The target is a winged helix-turn-helix transcriptional regulator from a Euryarchaeota archaeon, possibly one domain of the full protein: MYRAQLFEDTQAIGIMLVLLKEGRIFTTELSSRLAKGAGTTISRVRSLVAEDLIMEERETEFPRRKFLELTPKGRAVAEKLAEIEEILNGGGE

The starting binder is an antibody Fv with a heavy and a light variable domain: VH: EVQLVESGGGLVKPGGSLKLSCAASGFTFSNYYMSWVRQTPEKRLEWVAMISSNGGTTYYPDSVKGRFTISRDNAKNTLYLQMSSLRSEDTAMYYCARFSLSQAFAYWGQGTLVTVSA VL: DIQMTQSPASQSASLGESVTITCLASQTIKKYLAWYQQKPGKSPQLLIYAADNLADGVPSRFSGSGSGTKFSFKISSLQAEDFVSYYCQQSYSMPYTFGGGTKLEIK

A model of the two together, with the target as the first chain:
């Protein structure tokens, strides 16, 4: 079984690419960018955290929102996903 | 308040070994990648190791690979650096650092001094 | 490995002046560039992340700019506590590497 099959899950690729572009984002903002329900986004984030691709932290000060960012492993993977996107959009020679 | 407190530094002869510890508090330690960064007597900063949040992945530059081992105990909120085959160029202040804020190190300990001298 | 060339190595200035410190990367690091301040006897403290974002609690007289290979760090209206050392650091590619540092001294 290929480990990359984790990206067959709904929003997995989208989450990684949004985080690559935005760097650090609140969870609520992420779900609005992906046009999916918050429950789906929360579930996918949890699986990506379990794979050590995403880090999450809650703010210590009010309103104590949860924010997300790529791990070093996650950024390396997301950069490769962005290269795939470039090829698919005709960026290769 | 985020706190990182290093310990275990000291004087050691070339070829010797030393194990550093970093006690973490004020945050959920198991959510963060952790790193060791050293500062030489010439004041150069060098990244020397990083470990993933669950401890499953480690990273080293070639200068220490095979000689240093980073590890963590998430139940004890403690980061470790096992150093072996020490050389004079390993003399430095060793800092524990939390990764990350947009891939940068926002929190550092106060350091522990390692001196490698014959 | 990505080499970070920081200049100048030292700089003299007076209170209230502005100074600019530069870092050049040997290859693109996009915006994965941080600036740290280090006071004597203390650990480094993050001032700027992602090339141009101020860390929490950092005074607005500090700023960063650049992308790709060329980066600048500016201190406007120098205060007495600013005459310490500064380092850039890339986190685009492991091994992460630091610039050689700049010691800022009062005239």
């Amino acid at each position: 079984m290929y480990r990359a099959q984790l990206f067959e899950d709904t929003q997995a690729i989208g989450i990684m690419l949004v985080l690559l572009k935005e760097g650090r984002i609140f969870t609520t903002e992420l779900s609005s960018r992906l046009a999916k329900g918050a429950g789906t986004t929360i579930s996918r984030v949890r699986s990506l955290v379990a794979e050590d691709l995403i880090m999450e932290e809650r703010e210590t000060e009010f309103p104590r929102r949860k924010f997300l960012e790529l791990t070093p492993k996650g950024r390396a993977v997301a950069e490769k996903l962005a290269e795939i996107e470039e090829i698919l959009n005709g960026g290769g020679e | 308040e985020v706190q990182l407190v290093e310990s275990g530094g000291g004087l050691v002869k070339p070829g010797g070994s030393l194990k550093l510890s970093c006690a973490a508090s004020g945050f959920t330690f198991s959510n963060y990648y952790m790193s060791w960064v050293r500062q030489t007597p010439e004041k150069r900063l060098e990244w020397v190791a990083m470990i993933s949040s669950n401890g499953g992945t480690t990273y080293y530059p070639d200068s220490v690979k095979g000689r240093f081992t980073i590890s963590r105990d998430n139940a004890k909120n403690t980061l470790y650096l096992q150093m072996s085959s020490l050389r004079s160029e390993d003399t430095a202040m060793y800092y524990c650092a939390r990764f990350s804020l947009s891939q940068a190190f926002a929190y550092w300990g106060q350091g522990t001094l390692v001196t490698v001298s014959a | 490995d990505i080499q970070m060339t920081q200049s100048p190595a030292s700089q003299s200035a007076s209170l209230g002046e502005s100074v600019t410190i530069t870092c050049l990367a040997s290859q693109t690091i996009k915006k994965y560039l941080a600036w740290y301040q280090q006071k004597p006897g203390k650990s480094p403290q993050l001032l700027i992340y992602a090339a141009d974002n101020l860390a929490d609690g950092v005074p607005s007289r500090f700023s960063g700019s650049g992308s790709g290979t060329k980066f600048s760090f500016k201190i406007s209206s120098l205060q007495a506590e600013d005459f310490v050392s500064y380092y850039c650091q890339q986190s685009y590619s492991m091994p992460y590497t630091f610039g050689g540092g700049t010691k800022l001294e009062i005239k």

The site spans helical residues of the target (Val49 to Glu51, Pro72, Lys73, Arg75, Glu79), strand residues (Ile54 to Glu57, Glu69, Leu70) and loop residues (Arg24, Asp52, Thr71). Antibody residues are always marked heavy or light and are numbered sequentially along each chain. Residues with no chain name belong to the target.

At the start, heavy Tyr33, heavy Phe99 and light Met94 gather around Pro72. Heavy Tyr32 and heavy Arg98 engage Glu57, while the tip of CDR-H3 hydrogen-bonds to Glu69. The light chain meets Arg75 and Glu79.

All structures and outcomes here come from computer prediction, and none from an assay. Each variant is built on and compared with the template, meaning the best design so far.

Light Tyr96Asp, in CDR-L3, is computed to be strongly unfavorable. The tyrosine only grazes Pro72, yet with aspartate the model cannot place the antibody reliably. A plausible reading is that the ring supports the nonpolar surroundings of the proline, where a charge would be costly to bury.

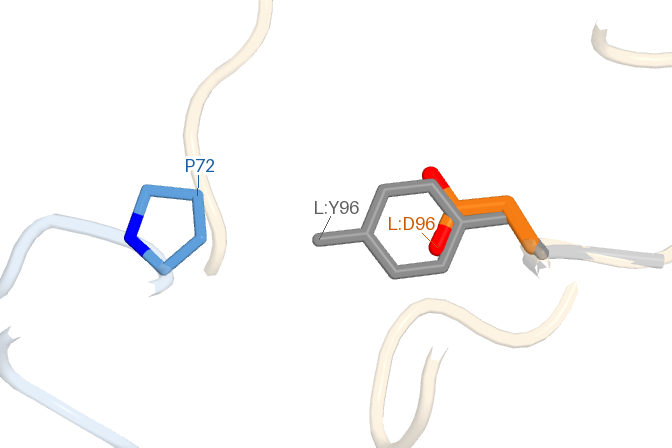
Light Tyr96Asp is laid onto the template's pose near Pro72, with the old side chain gray, the new one orange and target residues blue. Here and below, any dashes link polar atoms that lie close in one sampled model; some don't hold up in repeat predictions, and the text doesn't count them.

With light Tyr96Arg, predicted binding is reduced. The faint contact with Pro72 gives way to a positive charge close to Arg75, and a new contact between heavy Phe99 and Met55 does not compensate. Repulsion may contribute, but since both signs of charge lose, the position more likely prefers an uncharged side chain.

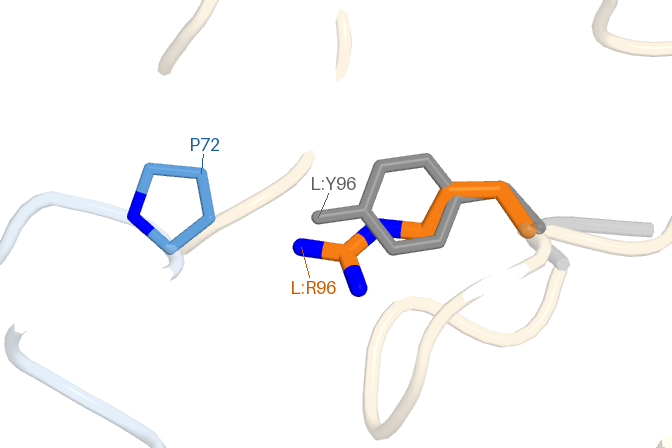
Light Tyr96Arg is shown with Pro72.

The variant combining heavy Phe99Tyr, light Tyr32Leu and light Tyr96Phe is predicted to bind worse. In the template, heavy Phe99 rests on Pro72, light Tyr96 brushes it, and light Tyr32 lies against Arg75. The variant has no dependable pose. Losing an aromatic face beside the arginine could matter, as could moving hydroxyl groups around the proline, but the changes cannot be separated.

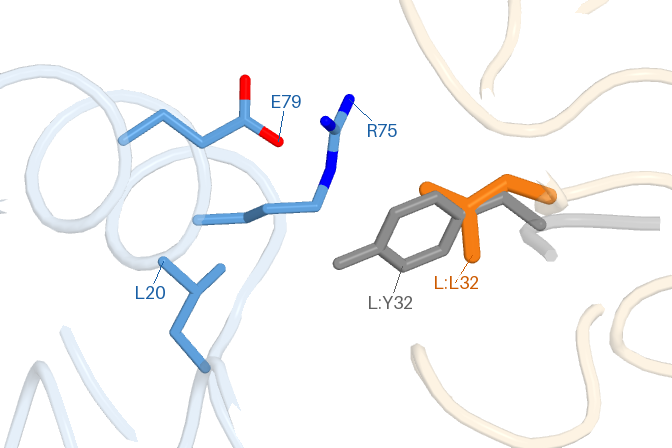
Light Tyr32Leu is shown with Leu20, Arg75 and Glu79.

Computed binding goes down with heavy Leu101Ile and light Lys30Ile together. The leucine, in CDR-H3, lies against Arg24, and the lysine, in CDR-L1, forms a salt bridge with Glu79. The new complex is too uncertain to read. Isoleucine branches closer to the backbone than leucine and cannot replace a lysine's charge, so either change could be responsible.

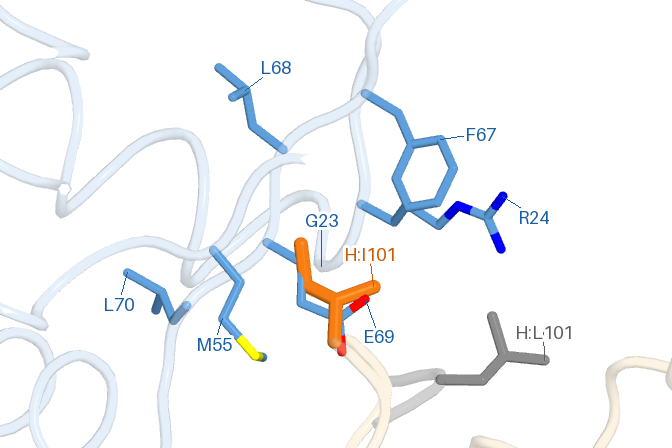
Heavy Leu101Ile is laid onto the template's pose among Gly23, Arg24, Met55, Phe67, Leu68, Glu69 and Leu70.

Heavy Asn31Gly leaves predicted binding essentially unchanged. Asparagine and glycine both just skim Met55 and Glu56, so this CDR-H1 side chain seems to contribute little in the present pose. The template keeps asparagine.

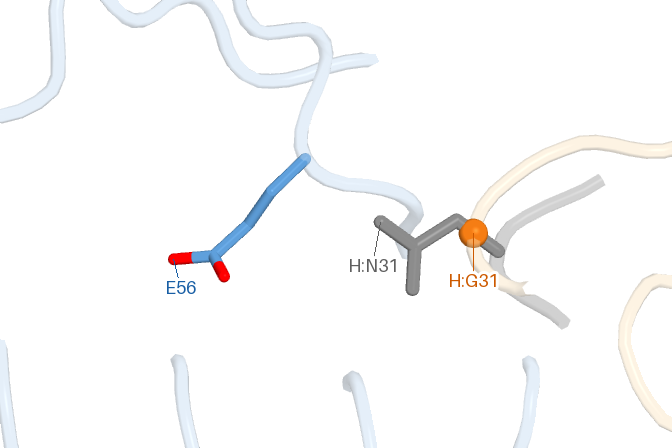
Heavy Asn31Gly is shown with Glu56.

Heavy Ser53Pro is computed to be unfavorable. The serine, in CDR-H2, makes only glancing contact with Asp52, and the proline variant yields no trustworthy pose. So small a contact does not explain the loss. Proline removes a backbone NH and restricts the backbone, which may distort the loop.

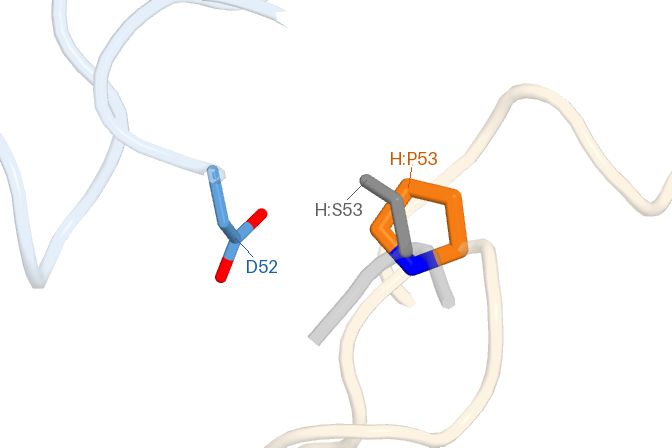
Heavy Ser53Pro is shown with Asp52.

With light Tyr92Arg, predicted binding is improved. This CDR-L3 position keeps its backbone hydrogen bond to Arg75, and the new side chain adds a salt bridge with Glu79. Heavy Phe99 also gains contact with Met55. The likely benefit is a charge pair added without giving up the existing bond. Compare light position 96, where arginine comes near Arg75 and finds no acidic partner. This variant becomes the template.

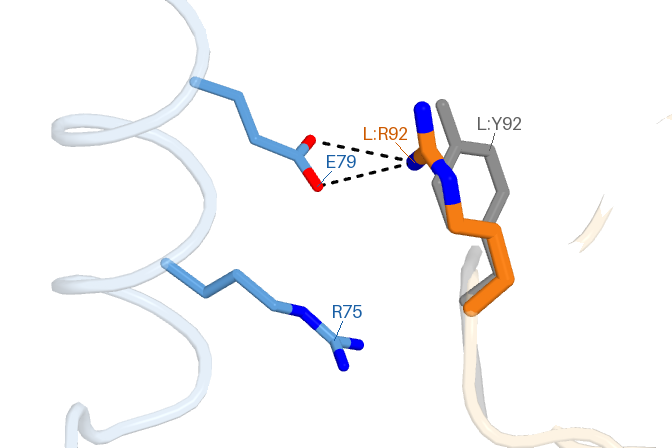
Light Tyr92Arg is shown with Arg75 and Glu79.

Heavy Ser52Gly, Ser53Asn and Asn54Val, made together in CDR-H2, are predicted to reduce binding. Heavy position 52 stays in marginal contact with Asp52. The other two positions begin with no lasting contact; afterward heavy Asn53 brushes Val49 and Asp52, and the backbone of heavy Val54 hydrogen-bonds to Asp52. These gains do not account for the loss, and they show that an added hydrogen bond need not improve a design.

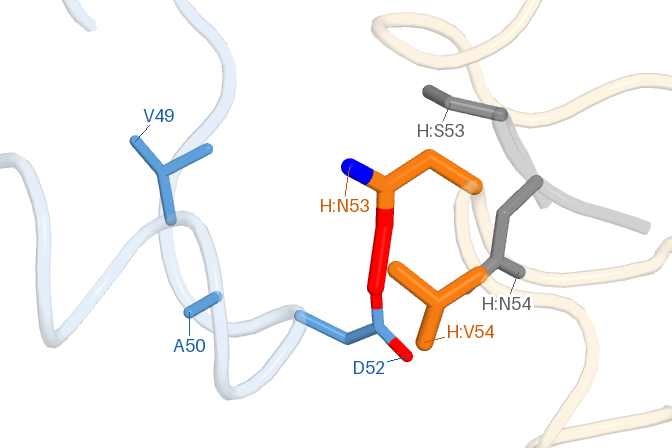
Heavy Ser53Asn and Asn54Val are shown with Val49, Ala50 and Asp52.

Heavy Ser53Asn alone also lowers computed binding. The serine has no persistent partner in this template, and asparagine achieves only a faint touch on Asp52. The contacts offer no clear cause. This change could account for part of the preceding loss, which leaves the effect of the other two CDR-H2 changes open.

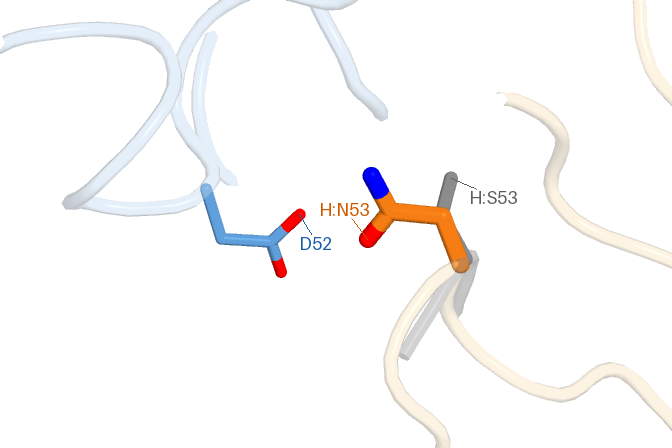
Heavy Ser53Asn is shown with Asp52.

The heavy Tyr32Asp variant is predicted to bind worse. The CDR-H1 tyrosine lies against Glu57, whereas aspartate holds no stable contact. Heavy Phe99 also loses Met55, and heavy Leu101 loses Arg24. A short acidic side chain probably suits this spot poorly because it offers little surface and faces another acid.

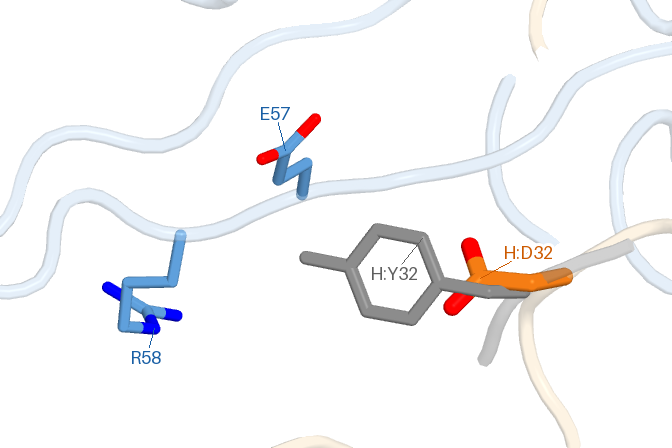
Heavy Tyr32Asp is shown with Glu57 and Arg58.

When heavy Ser53Asn is paired with light Ser91Tyr, computed binding goes up. Light position 91, in CDR-L3, keeps its backbone hydrogen bond to Arg75, and heavy Asn53 lightly meets Asp52 and Met55. The larger effect is a shift in pose. Heavy Asn31 now hydrogen-bonds to Glu57 and the backbone of Glu56, and heavy Tyr32 reaches Met55. In exchange, heavy Phe99 leaves Met55, heavy Leu101 leaves Arg24, and heavy Ser100 loses its bond to Glu69.

Since heavy Ser53Asn alone loses on the same template, light Tyr91 makes the difference, although it is not tested without the asparagine. Its bulk may reseat the antibody, as it gains no direct contact of its own. Both changes enter the template.

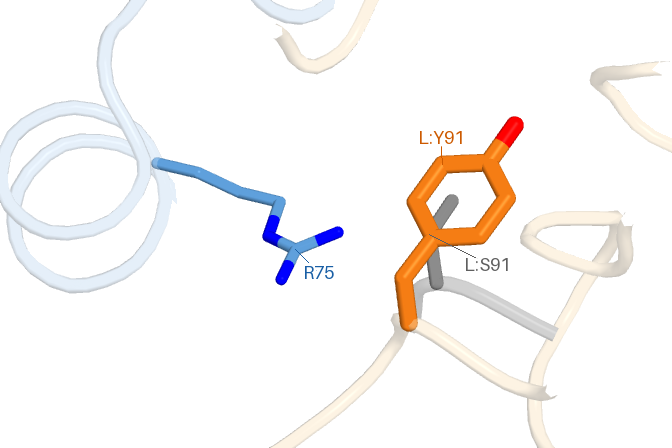
Light Ser91Tyr is shown with Arg75.

Predicted binding is about the same with heavy Thr28Gly. The CDR-H1 threonine is barely within reach of Glu57, while glycine forms a backbone hydrogen bond to it. The extra flexibility of glycine may offset that bond, or an exposed bond may simply be worth little. Threonine stays.

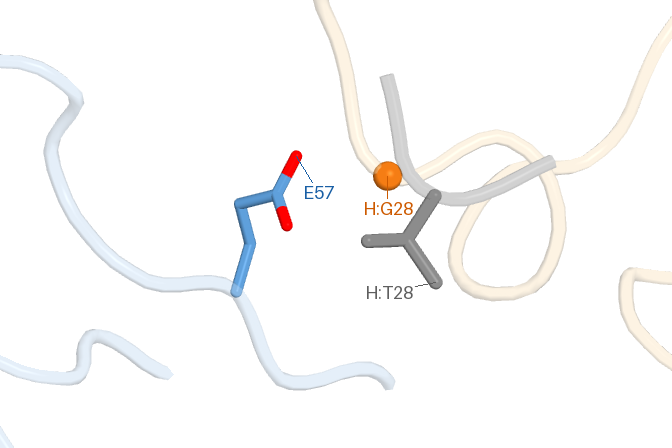
Heavy Thr28Gly is shown with Glu57.

The combination of heavy Asn31Ser, Ser52Gly and Asn54Val is computed to be favorable. Heavy Ser31 retains the bond to the Glu56 backbone but drops the one to Glu57, which heavy Thr28 now engages. Heavy Gly52 gives up the serine's hydrogen bond to Asp52. Heavy Val54 turns weak contacts into nonpolar packing against Ala50 and a backbone hydrogen bond to Asp52. Nearby, heavy Tyr33 gains hydrogen bonds to Thr71 and the Asp52 backbone, while heavy Ser102 loses contact with Arg24.

No single change can take the credit. The same glycine and valine belong to an earlier losing variant that lacks light Tyr91 and heavy Ser31, so their value may depend on the shifted pose or on that serine. All three changes are carried into the template.

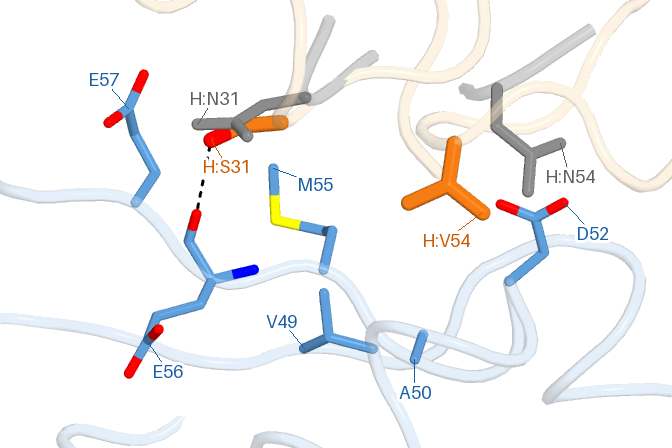
Heavy Asn31Ser and Asn54Val are shown with Val49, Ala50, Asp52, Met55, Glu56 and Glu57.

Heavy Tyr33Arg sharply reduces predicted binding. The CDR-H1 tyrosine fits against Asp52, Thr71 and Pro72 and hydrogen-bonds to the first two. With arginine the antibody adopts a different pose, in which the new side chain forms salt bridges with Glu57 and Glu69 but presses against the like-charged Arg24. Those salt bridges apparently cannot replace a ring that supplies both shape and hydrogen bonding.

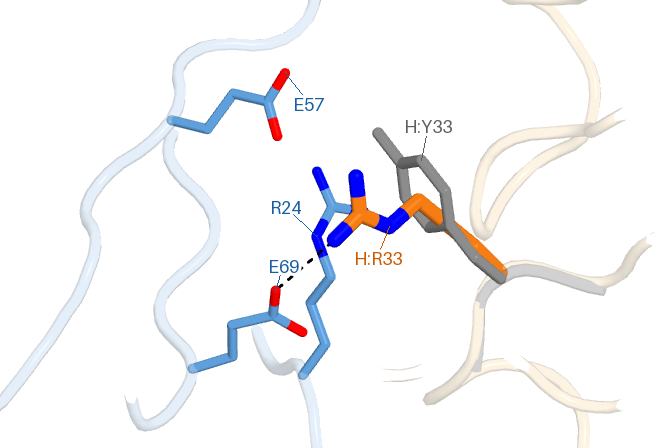
Heavy Tyr33Arg is shown with Arg24, Glu57 and Glu69, with the old binder laid onto the new pose.

Light Lys30Ser makes no appreciable difference to computed binding. The salt bridge with Glu79 disappears, and serine finds no regular partner. Light Arg92 also pairs with Glu79 in this template, which may make the lysine redundant. The template is left as it is.

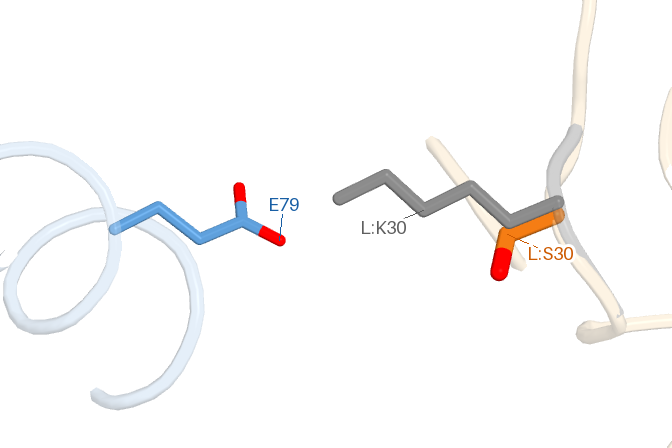
Light Lys30Ser is shown with Glu79.

The heavy Tyr33Glu variant is predicted to bind far worse. It gives up the tyrosine's fit against Asp52, Thr71 and Pro72, and the model settles on no reliable arrangement. An acid near Asp52 may be repelled, but arginine also loses heavily here, so the shared cause is more likely the missing tyrosine.

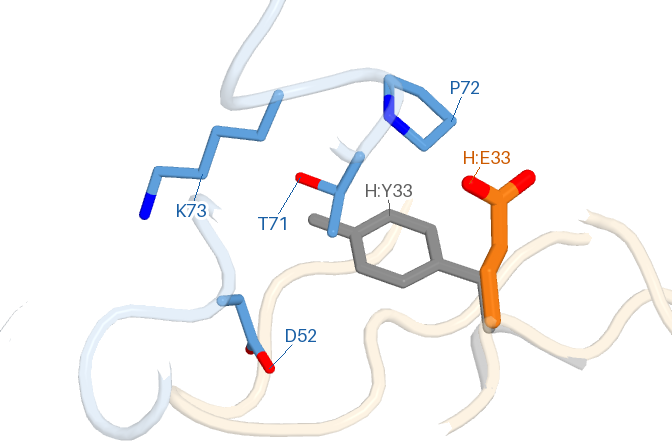
Heavy Tyr33Glu is laid onto the template's pose with Asp52, Thr71, Pro72 and Lys73.

With heavy Ala106Gln and light Lys30Ser together, predicted binding is effectively unchanged. Heavy position 106, in CDR-H3, makes no sustained contact as either residue, and the light chain again loses the lysine's salt bridge with Glu79. The result matches light Lys30Ser alone, suggesting that the glutamine adds little. Neither change is kept.

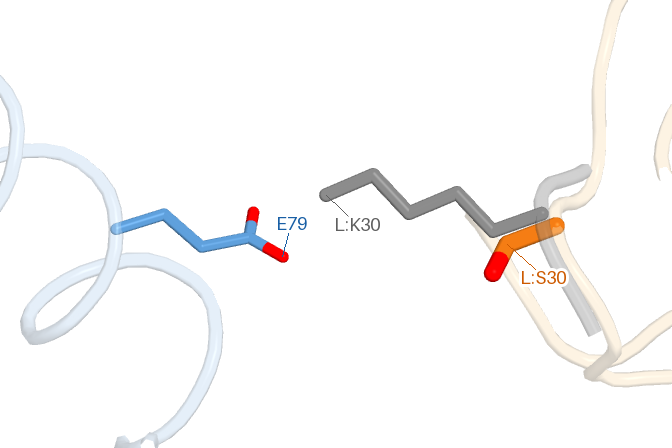
Light Lys30Ser, from the variant that also carries heavy Ala106Gln, is shown with Glu79.

The best design overall carries heavy Asn31Ser, Ser52Gly, Ser53Asn and Asn54Val with light Ser91Tyr and Tyr92Arg. It is predicted to bind far better than the start, and its interface is modelled with confidence. Its sequence is: VH: EVQLVESGGGLVKPGGSLKLSCAASGFTFSSYYMSWVRQTPEKRLEWVAMIGNVGGTTYYPDSVKGRFTISRDNAKNTLYLQMSSLRSEDTAMYYCARFSLSQAFAYWGQGTLVTVSA VL: DIQMTQSPASQSASLGESVTITCLASQTIKKYLAWYQQKPGKSPQLLIYAADNLADGVPSRFSGSGSGTKFSFKISSLQAEDFVSYYCQQYRSMPYTFGGGTKLEIK

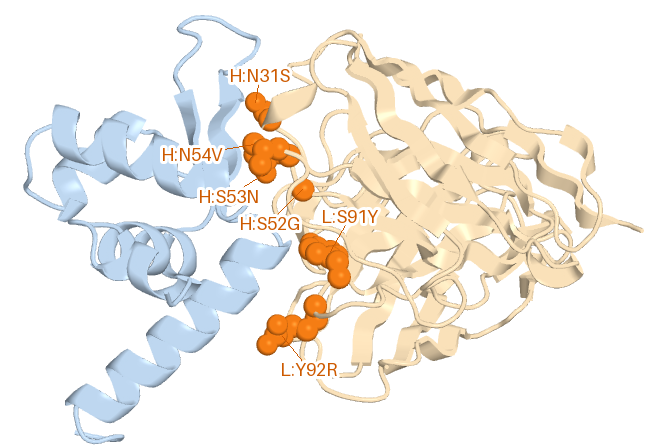
The whole final complex is shown with the target pale blue, the binder pale orange and the side chains that differ from the start as orange spheres.

The predictions favor a binder that surrounds Pro72 with aromatic and nonpolar side chains. Heavy Tyr33 is the clearest requirement, covering Asp52, Thr71 and Pro72 while also hydrogen-bonding. Heavy Phe99, heavy Leu101 and light Met94 complete that cover, although none is tested alone. Heavy Tyr32 supplies a ring against Met55 and Glu57, and light Tyr32 supplies one against Arg75.

Around this center, the favored design offers Glu79 a positive side chain at light 92, after which the lysine at light 30 appears dispensable. The backbones of light 91 and 92 hold Arg75, and tyrosine at light 91 is favored in the company of heavy Asn53. CDR-H3 hydrogen-bonds to Glu69 through heavy Leu101 and Ser102. CDR-H2 holds Asp52 largely through its backbone, with heavy Thr57 also bonding to Asp52 and Lys73. Glycine at heavy 52, valine at heavy 54 and serine at heavy 31 are favored as a set in the shifted pose.

The predictions argue against either charge at heavy 33 or light 96, an acid at heavy 32 and proline at heavy 53. They give little reward for the changes tried at heavy 28 and 106, and they favor judging CDR-H2 changes together with the rest of the interface.